# Substitutions in a minibinder against bacterial chorismate mutase

The starting design is an 88-residue minibinder that rests its first and fourth helices against a bacterial chorismate mutase.

Target sequence: MAVRGIRGANQVPENTAESILAATRELLLAICRANPHLRPEDMASIFFTLTPDLNAAYPAYAARQLGWTQVPLLSAQEVAVPDAMPRLVRVLILWNTDLPQQAIRHVYLGPTARLRPDLDHGPLPPPPPPSSPCAPRGDLP

Starting binder: SAEALMRLIRSAYNQLAVLIEWYAGRDPEAAAKAKAALEAGDYEEFQRLLEEQKKKRPKDELLKLAVIVIKEMRSFIRRYEEEIRHHQ

A model of the two together, with the target as the first chain:
């Protein structure tokens, strides 16, 4: 079993708690769709950064809203580079998996796609099957 | 701004679409009804269906999140409609 990194980013429309959390949830859900075998119990940790123009919420709370309460989470401020794209949330997920690094799908939503023009930003794959670990576990009928 | 609100509405819609697909594995009939309401733009009915399911499964984290997202979406829509009405 190896540790693989999953990267992602999304732009937050405004500096409010609702906007930060919604954009972060959107990003986390898209990462789960792009990596259908990803399960919260296999995540070693999740690191979030916000650019300095965002300070109304901890983006890590979005993972708690998804029910990922056992994953170690950290939120930090992004490096303040002049002329960098504004209002970004970035994520790094460390994933315990047998998959090679090349099979890992990084996710850059909306305007952030131009940060990685070398990646295929096409339509997301279909949702994972109902047994997928990314969705919060609940009782099944 | 109207642009920011529209971005948030679209984001919430996309999140609900994913959550419905995941919930289909737990209750396909309930998921189909919710999907139909969402696609019809009947967000009041959509929220009613989610609240009904939440009563059956009060600890379901997927349903808890879906209720949060639909409430956010409806709030963003109200704010968006107010913004464009003020431009008339």
């Amino acid at each position: 079993m190896a540790v693989r990194g999953i990267r992602g980013a999304n732009q937050v429309p405004e500096n409010t708690a609702e906007s930060i959390l919604a954009a972060t949830r959107e990003l986390l859900l898209a990462i789960c769709r792009a990596n259908p075998h990803l399960r919260p119990e296999d995540m070693a940790s999740i690191f979030f950064t916000l650019t300095p123009d965002l300070n109304a919420a901890y983006p890590a709370y979005a993972a708690r809203q998804l029910g990922w309460t056992q994953v170690p989470l950290l939120s930090a401020q992004e490096v303040a580079v002049p002329d960098a794209m504004p209002r970004l949330v970035r994520v790094l997920i460390l994933w315990n998996t047998d998959l090679p690094q090349q099979a890992i799908r990084h996710v850059y939503l909306g305007p952030t796609a131009r940060l990685r023009p070398d990646l295929d930003h096409g339509p997301l794959p279909p949702p994972p099957p109902p047994s997928s670990p990314c969705a919060p576990r609940g009782d099944l009928p | 701004s109207a642009e920011a609100l529209m971005r948030l509405i679209r984001s919430a819609y996309n999140q609900l679409a994913v959550l419905i697909e995941w919930y289909a594995g737990r209750d396909p009939e309930a998921a189909a009804k919710a999907k139909a309401a969402l696609e019809a733009g009947d967000y009041e009915e959509f929220q009613r269906l989610l609240e009904e399911q939440k009563k059956k499964r009060p600890k379901d984290e997927l349903l808890k999140l879906a209720v949060i997202v639909i409430k956010e979406m409806r709030s963003f829509i109200r704010r968006y409609e107010e913004e464009i009405r003020h431009h008339q």

No binding was measured; every structure and outcome here comes from a computational prediction.

Along helix 1, binder Arg7 and Leu8 lie against target Pro13, while Ser11 and Gln15 hydrogen-bond to the target helix bearing Ala22, Arg25 and Glu26. Binder Trp22 reaches target Leu29 and the proline-rich tail, where binder Arg26 and Glu61 meet Pro136. On helix 4, binder Glu72 pairs with target Arg25, and Phe76 leans on target Glu18. Each step modifies the template, the best design so far.

## R7L/E21V

R7L/E21V is predicted to be severely damaging. Binder Arg7 had donated a hydrogen bond to the backbone of target Gln11, which leucine cannot do; binder Glu21 had no stable partner. The variant finds no reliable placement, and either substitution could be responsible.

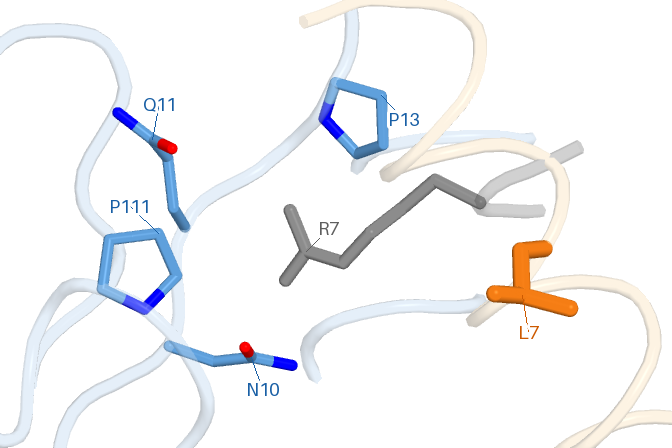
R7L, overlaid on the earlier pose near target Asn10, Gln11, Pro13 and Pro111, with the old side chain gray, the new one orange and target residues blue. Only one of the repeated predictions is pictured each time, with dashes for its possible hydrogen bonds; the description keeps to bonds found in a majority of the models.

## S75R

With S75R, the modelled interface improves. Serine on helix 4 made no lasting contact, whereas the longer, positive arginine forms a salt bridge with target Glu18, a plausible source of the gain. Binder Asp60 also settles against target Gly138. This becomes the template.

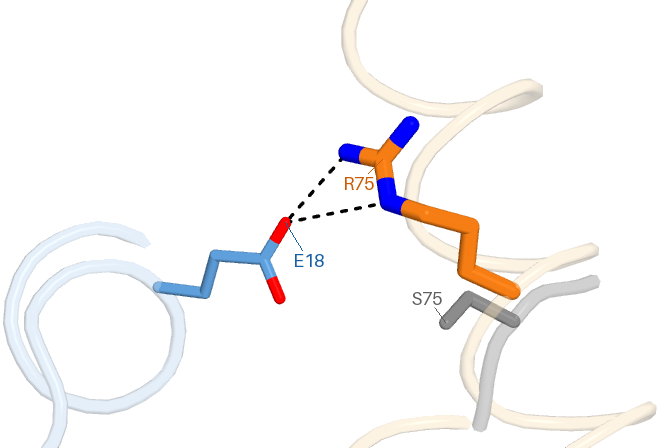
S75R beside target Glu18.

## D60K/E61W

D60K/E61W is predicted to diminish binding sharply. Binder Asp60 lay against target Gly138, and Glu61 against Pro136, with a main-chain hydrogen bond to Arg137. Removing both negative charges and adding a bulky ring may disturb this fit, but no dependable pose remains to inspect.

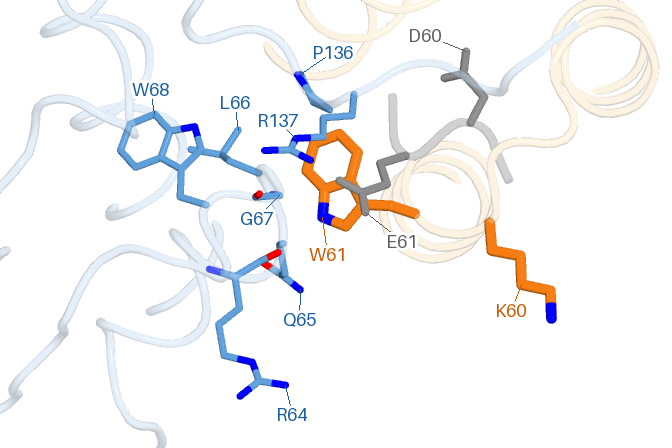
D60K/E61W, overlaid on the earlier pose near target residues Arg64 to Trp68, Pro136 and Arg137.

## A12Y/I77V

The A12Y/I77V variant is predicted to bind better, and both substitutions are kept. On helix 1, Tyr12 covers target Ala22, where alanine had no steady contact; position 77 stays off the interface. Binder Ser11 gains a hydrogen bond to the Ala22 backbone and Val18 meets target Leu29, although Leu8 leaves Pro13. The added aromatic surface is an attractive explanation, but tyrosine is not tested alone.

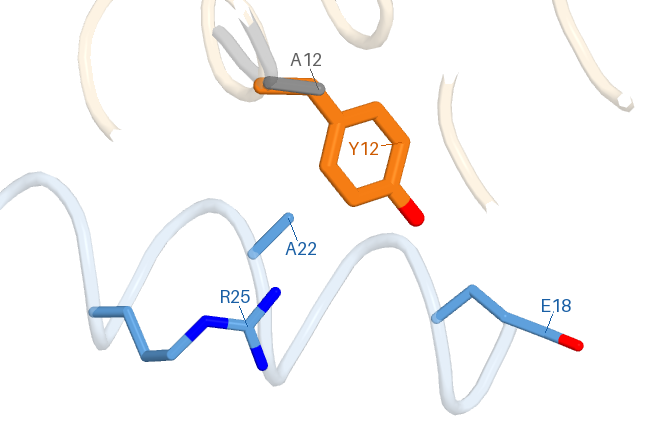
A12Y with target Glu18, Ala22 and Arg25.

## S11V/K59H

The modelled interface deteriorates with S11V/K59H. Binder Ser11 hydrogen-bonded to target Glu26 and the Ala22 backbone; valine, lacking a hydroxyl, merely rests against Glu26. In the binder's loop, histidine gives up Lys59's contact with target Asp139. Either loss could matter.

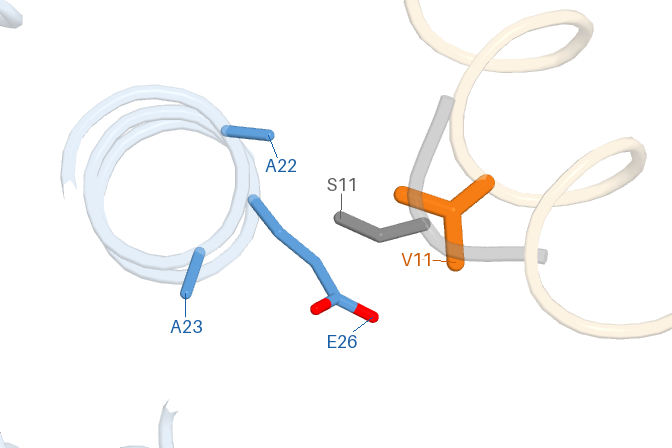
S11V with target Ala22, Ala23 and Glu26.

## M6R/A24S

M6R/A24S is predicted to be advantageous and joins the template. Neither methionine nor arginine at binder position 6 holds onto the target, and Ser24 only grazes target Pro130, as alanine did. Elsewhere on helix 1, Ala4 now meets target Glu14 and Val18 meets target Arg33, so the benefit may be indirect.

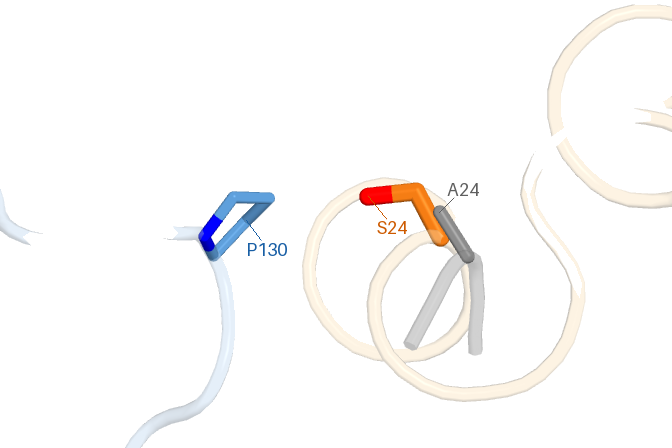
A24S near target Pro130.

## E61R

On its own, E61R is predicted to be very damaging. Binder Glu61, on helix 4, lay along target Pro136 and Arg137 and bonded to the latter's main chain. Arginine loses all this and only brushes target Gly67 and Thr69. A positive charge may be unwelcome so near Arg137.

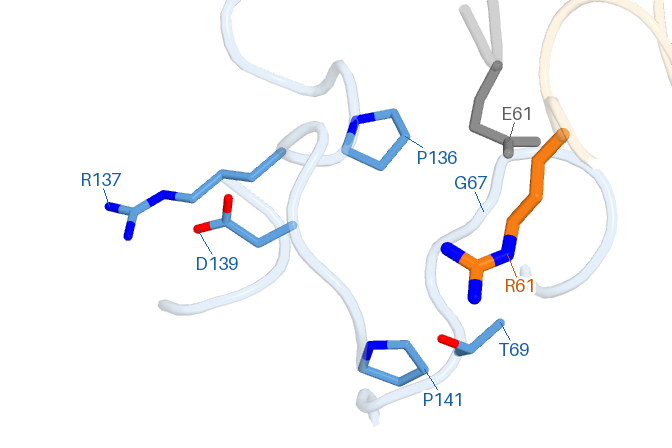
E61R with target Gly67, Thr69, Pro136, Arg137, Asp139 and Pro141.

## F76Y

F76Y is predicted to be tolerated, with no real gain. The binder's ring still rests on target Glu18, and the new hydroxyl hydrogen-bonds to it. Perhaps offsetting this, binder Glu72 sits close to that same acid, and binder Glu21 loses the salt bridge it now makes in the template with target Arg33. Phenylalanine stays.

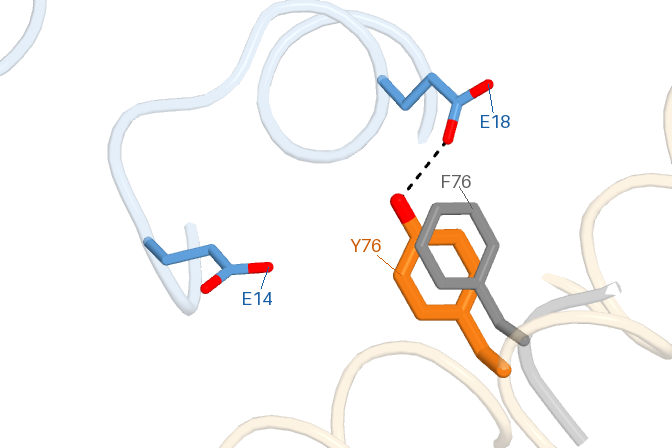
F76Y with target Glu14 and Glu18.

## E21R/F76L

With E21R/F76L, the modelled interface deteriorates badly. Reversing the charge at binder position 21 breaks the salt bridge with target Arg33, and the arginine bonds instead to the backbone of target Pro127 and Pro128. Leu76 fails to keep the ring's contact with target Glu18. Their shares of the damage cannot be separated.

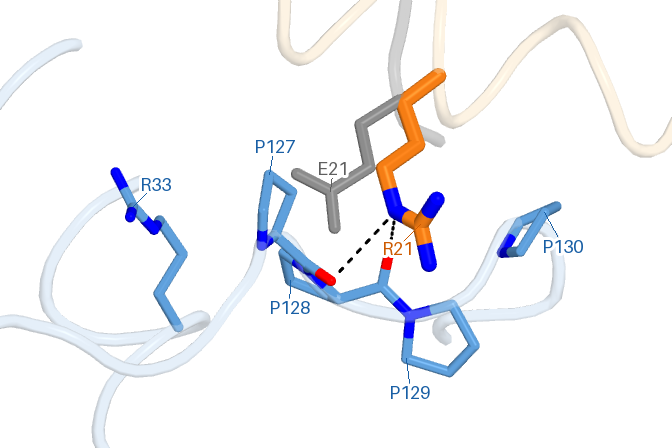
E21R with target Arg33 and Pro127 to Pro130.

## A4V

A4V is predicted to diminish binding greatly. Binder Ala4, near the start of helix 1, nestled against target Pro13 and Glu14. With valine that contact disappears, the pose shifts, and the binder's Ser11 and Glu21 lose their links to target Ala22 and Arg33. The spot probably lacks room for a branched side chain.

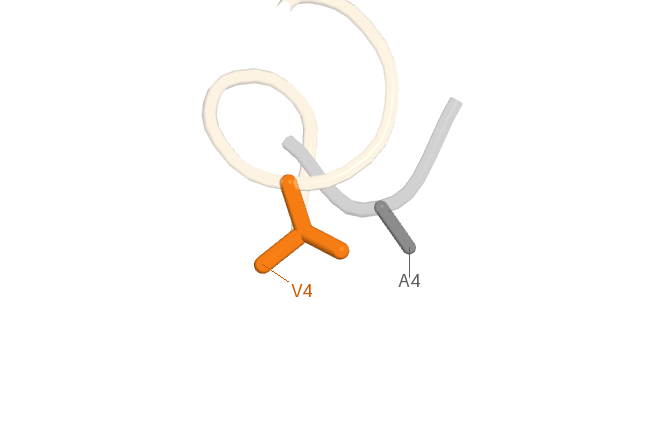
A4V, with the old binder overlaid on the new pose and no target residue near enough to draw.

## L8Y/L62V

The L8Y/L62V variant is predicted to bind far worse. Binder Leu8 only skimmed target Pro13, Glu18, Ser19 and Ala22, while Leu62 pressed on target Pro136. Tyrosine might crowd the first site, or valine fall short at the second; without a credible pose, this stays conjecture.

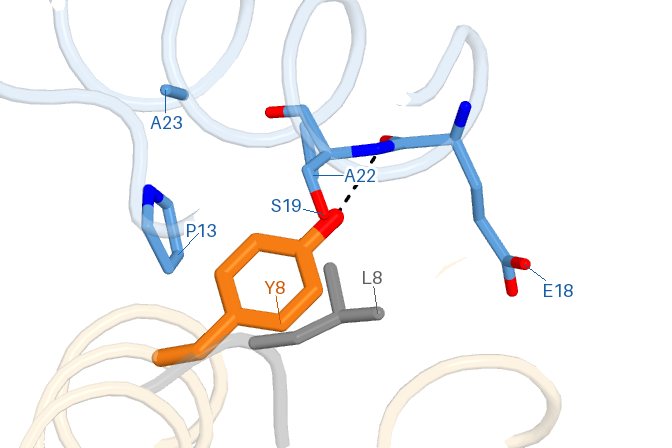
L8Y near target Pro13, Glu18, Ser19, Ala22 and Ala23.

## S24A

Reverting with S24A is predicted to be strongly damaging. Alanine loses serine's faint touch on target Pro130, too little to explain the effect. Further off, binder Ala4, Val18 and Glu21 release target Glu14 and Arg33. Ser24 thus appears to matter in this template, perhaps by influencing how helix 1 sits.

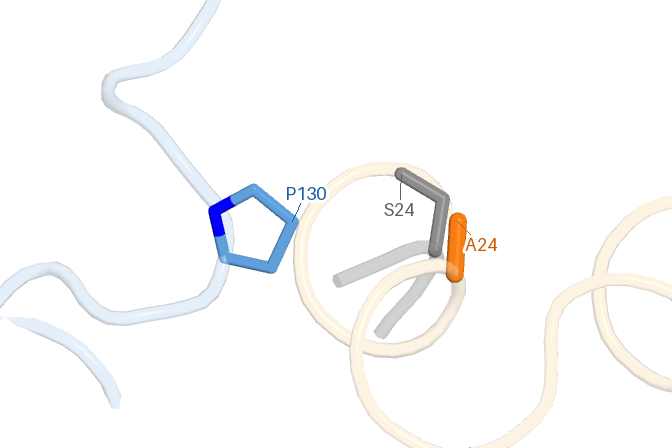
S24A near target Pro130.

## R75S

The reversion R75S is predicted to diminish binding. Binder Arg75 by now only grazes target Glu18, and serine makes no stable contact. The helix 1 contacts with target Glu14 and Arg33 also lapse, suggesting that arginine helps orient the binder even without a firm salt bridge.

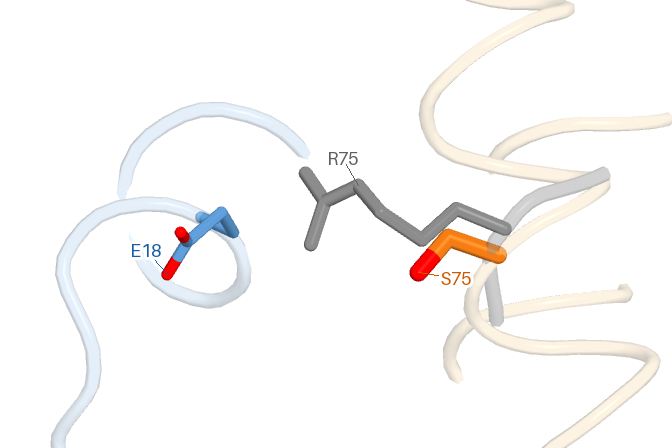
R75S beside target Glu18.

## R26K/R75Q

The modelled interface deteriorates steeply under R26K/R75Q. Lysine keeps the charge of binder Arg26 but loses its hydrogen bond to the backbone of target Pro136, lying against Pro141 instead. Neutral Gln75 has no hold on target Glu18, and binder Arg7 leaves target Gln11 and Pro13. Both substitutions may contribute.

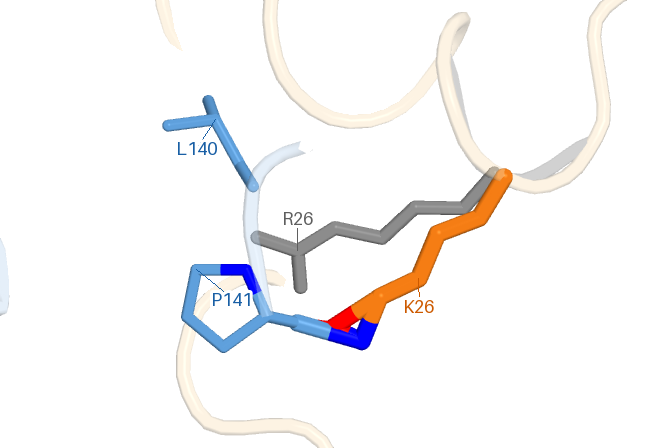
R26K, with the old binder overlaid on the new pose, near target Leu140 and Pro141.

## D60E/E61R

D60E/E61R is predicted to bind much worse than the template. The longer Glu60 loses aspartate's contact with target Gly138. Binder Arg61 now touches target Gly67, Pro136 and Leu140, but again lacks the main-chain bond to Arg137. Since E61R fares poorly alone, it could account for the result.

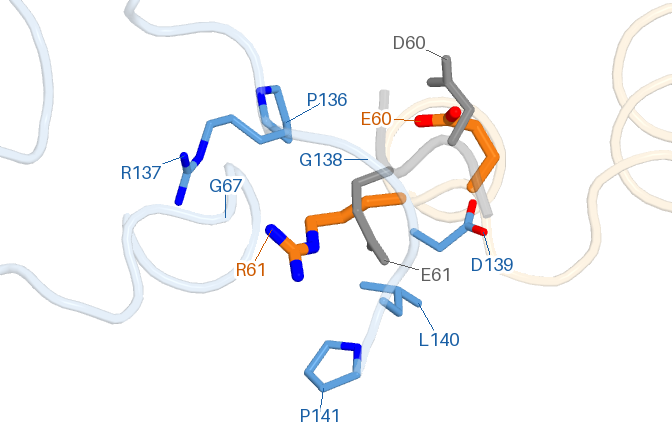
D60E/E61R with target Gly67 and Pro136 to Pro141.

## S11A/E61D

S11A/E61D is predicted to be highly damaging. Alanine forfeits binder Ser11's hydrogen bonds to target Ala22 and Glu26. Binder Asp61 keeps the charge and the main-chain bond to target Arg137, but no longer lies along Pro136 and Arg137. Side-chain length may therefore count, though the missing hydroxyl confounds the comparison.

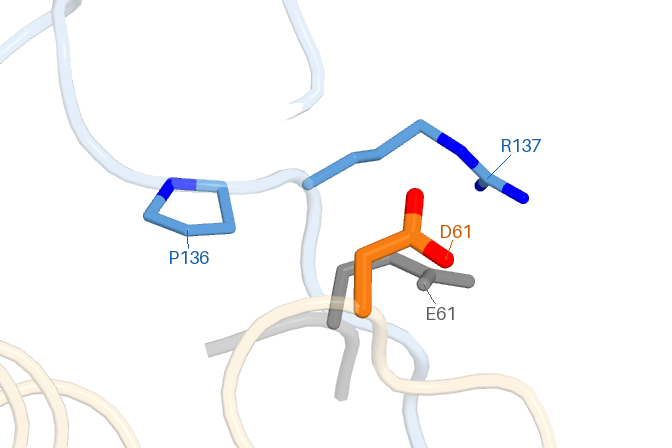
E61D with target Pro136 and Arg137.

## R7K/R26E

With R7K/R26E, the modelled interface deteriorates. Binder Lys7 still rests on target Pro13 but loses arginine's hydrogen bond to Gln11. The glutamate at binder position 26 cannot donate to the backbone of target Pro136 and only skims Pro130. Either lost bond could be the cause, and the template stands.

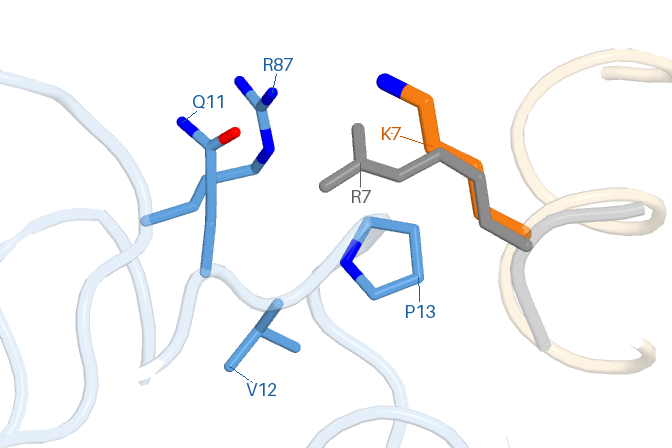
R7K with target Gln11, Val12, Pro13 and Arg87.

## What this target wants from a binder

The best design carries M6R/A12Y/A24S/S75R/I77V. It has a confidently modelled interface and is predicted to bind far better than the starting design.

Final binder: SAEALRRLIRSYYNQLAVLIEWYSGRDPEAAAKAKAALEAGDYEEFQRLLEEQKKKRPKDELLKLAVIVIKEMRRFVRRYEEEIRHHQ

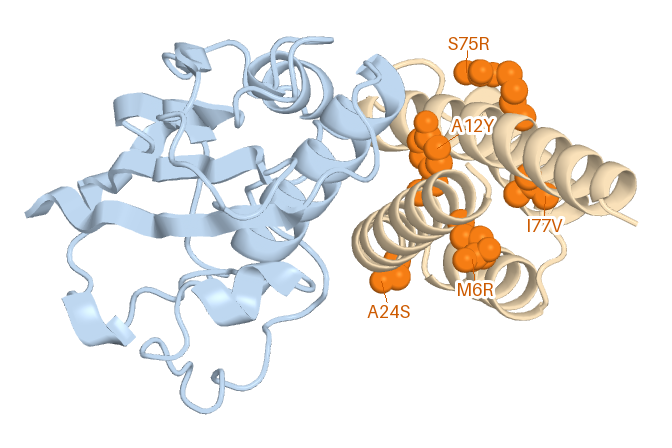
The final complex, with the target pale blue, the binder pale orange and side chains that differ from the start as orange spheres.

The predictions favor a first helix that matches the target along its length: small Ala4 against target Pro13 and Glu14, Arg7 bonding to target Gln11, and polar Ser11, Asn14 and Gln15 bonding around target Ala22, Arg25 and Glu26. Binder Tyr12, Val18 and Trp22 supply nonpolar surface over target Ala22, Leu29 and the tail, while acidic Glu21 meets target Arg33.

Against the target's tail, the favored binder residues are the hydrogen-bond donor Arg26, acidic Asp60 and Glu61, and nonpolar Leu62. Near target Glu18, the models prefer arginine at binder position 75 and accept either phenylalanine or tyrosine at 76. Binder Ser24 is worth retaining despite its scant contact.

The clearest things to avoid, each modelled alone, are valine at binder position 4, alanine at 24, arginine at 61 and serine at 75. Replacing binder Arg7, Ser11, Glu21 or Arg26 also looks risky, although that evidence comes only from paired substitutions.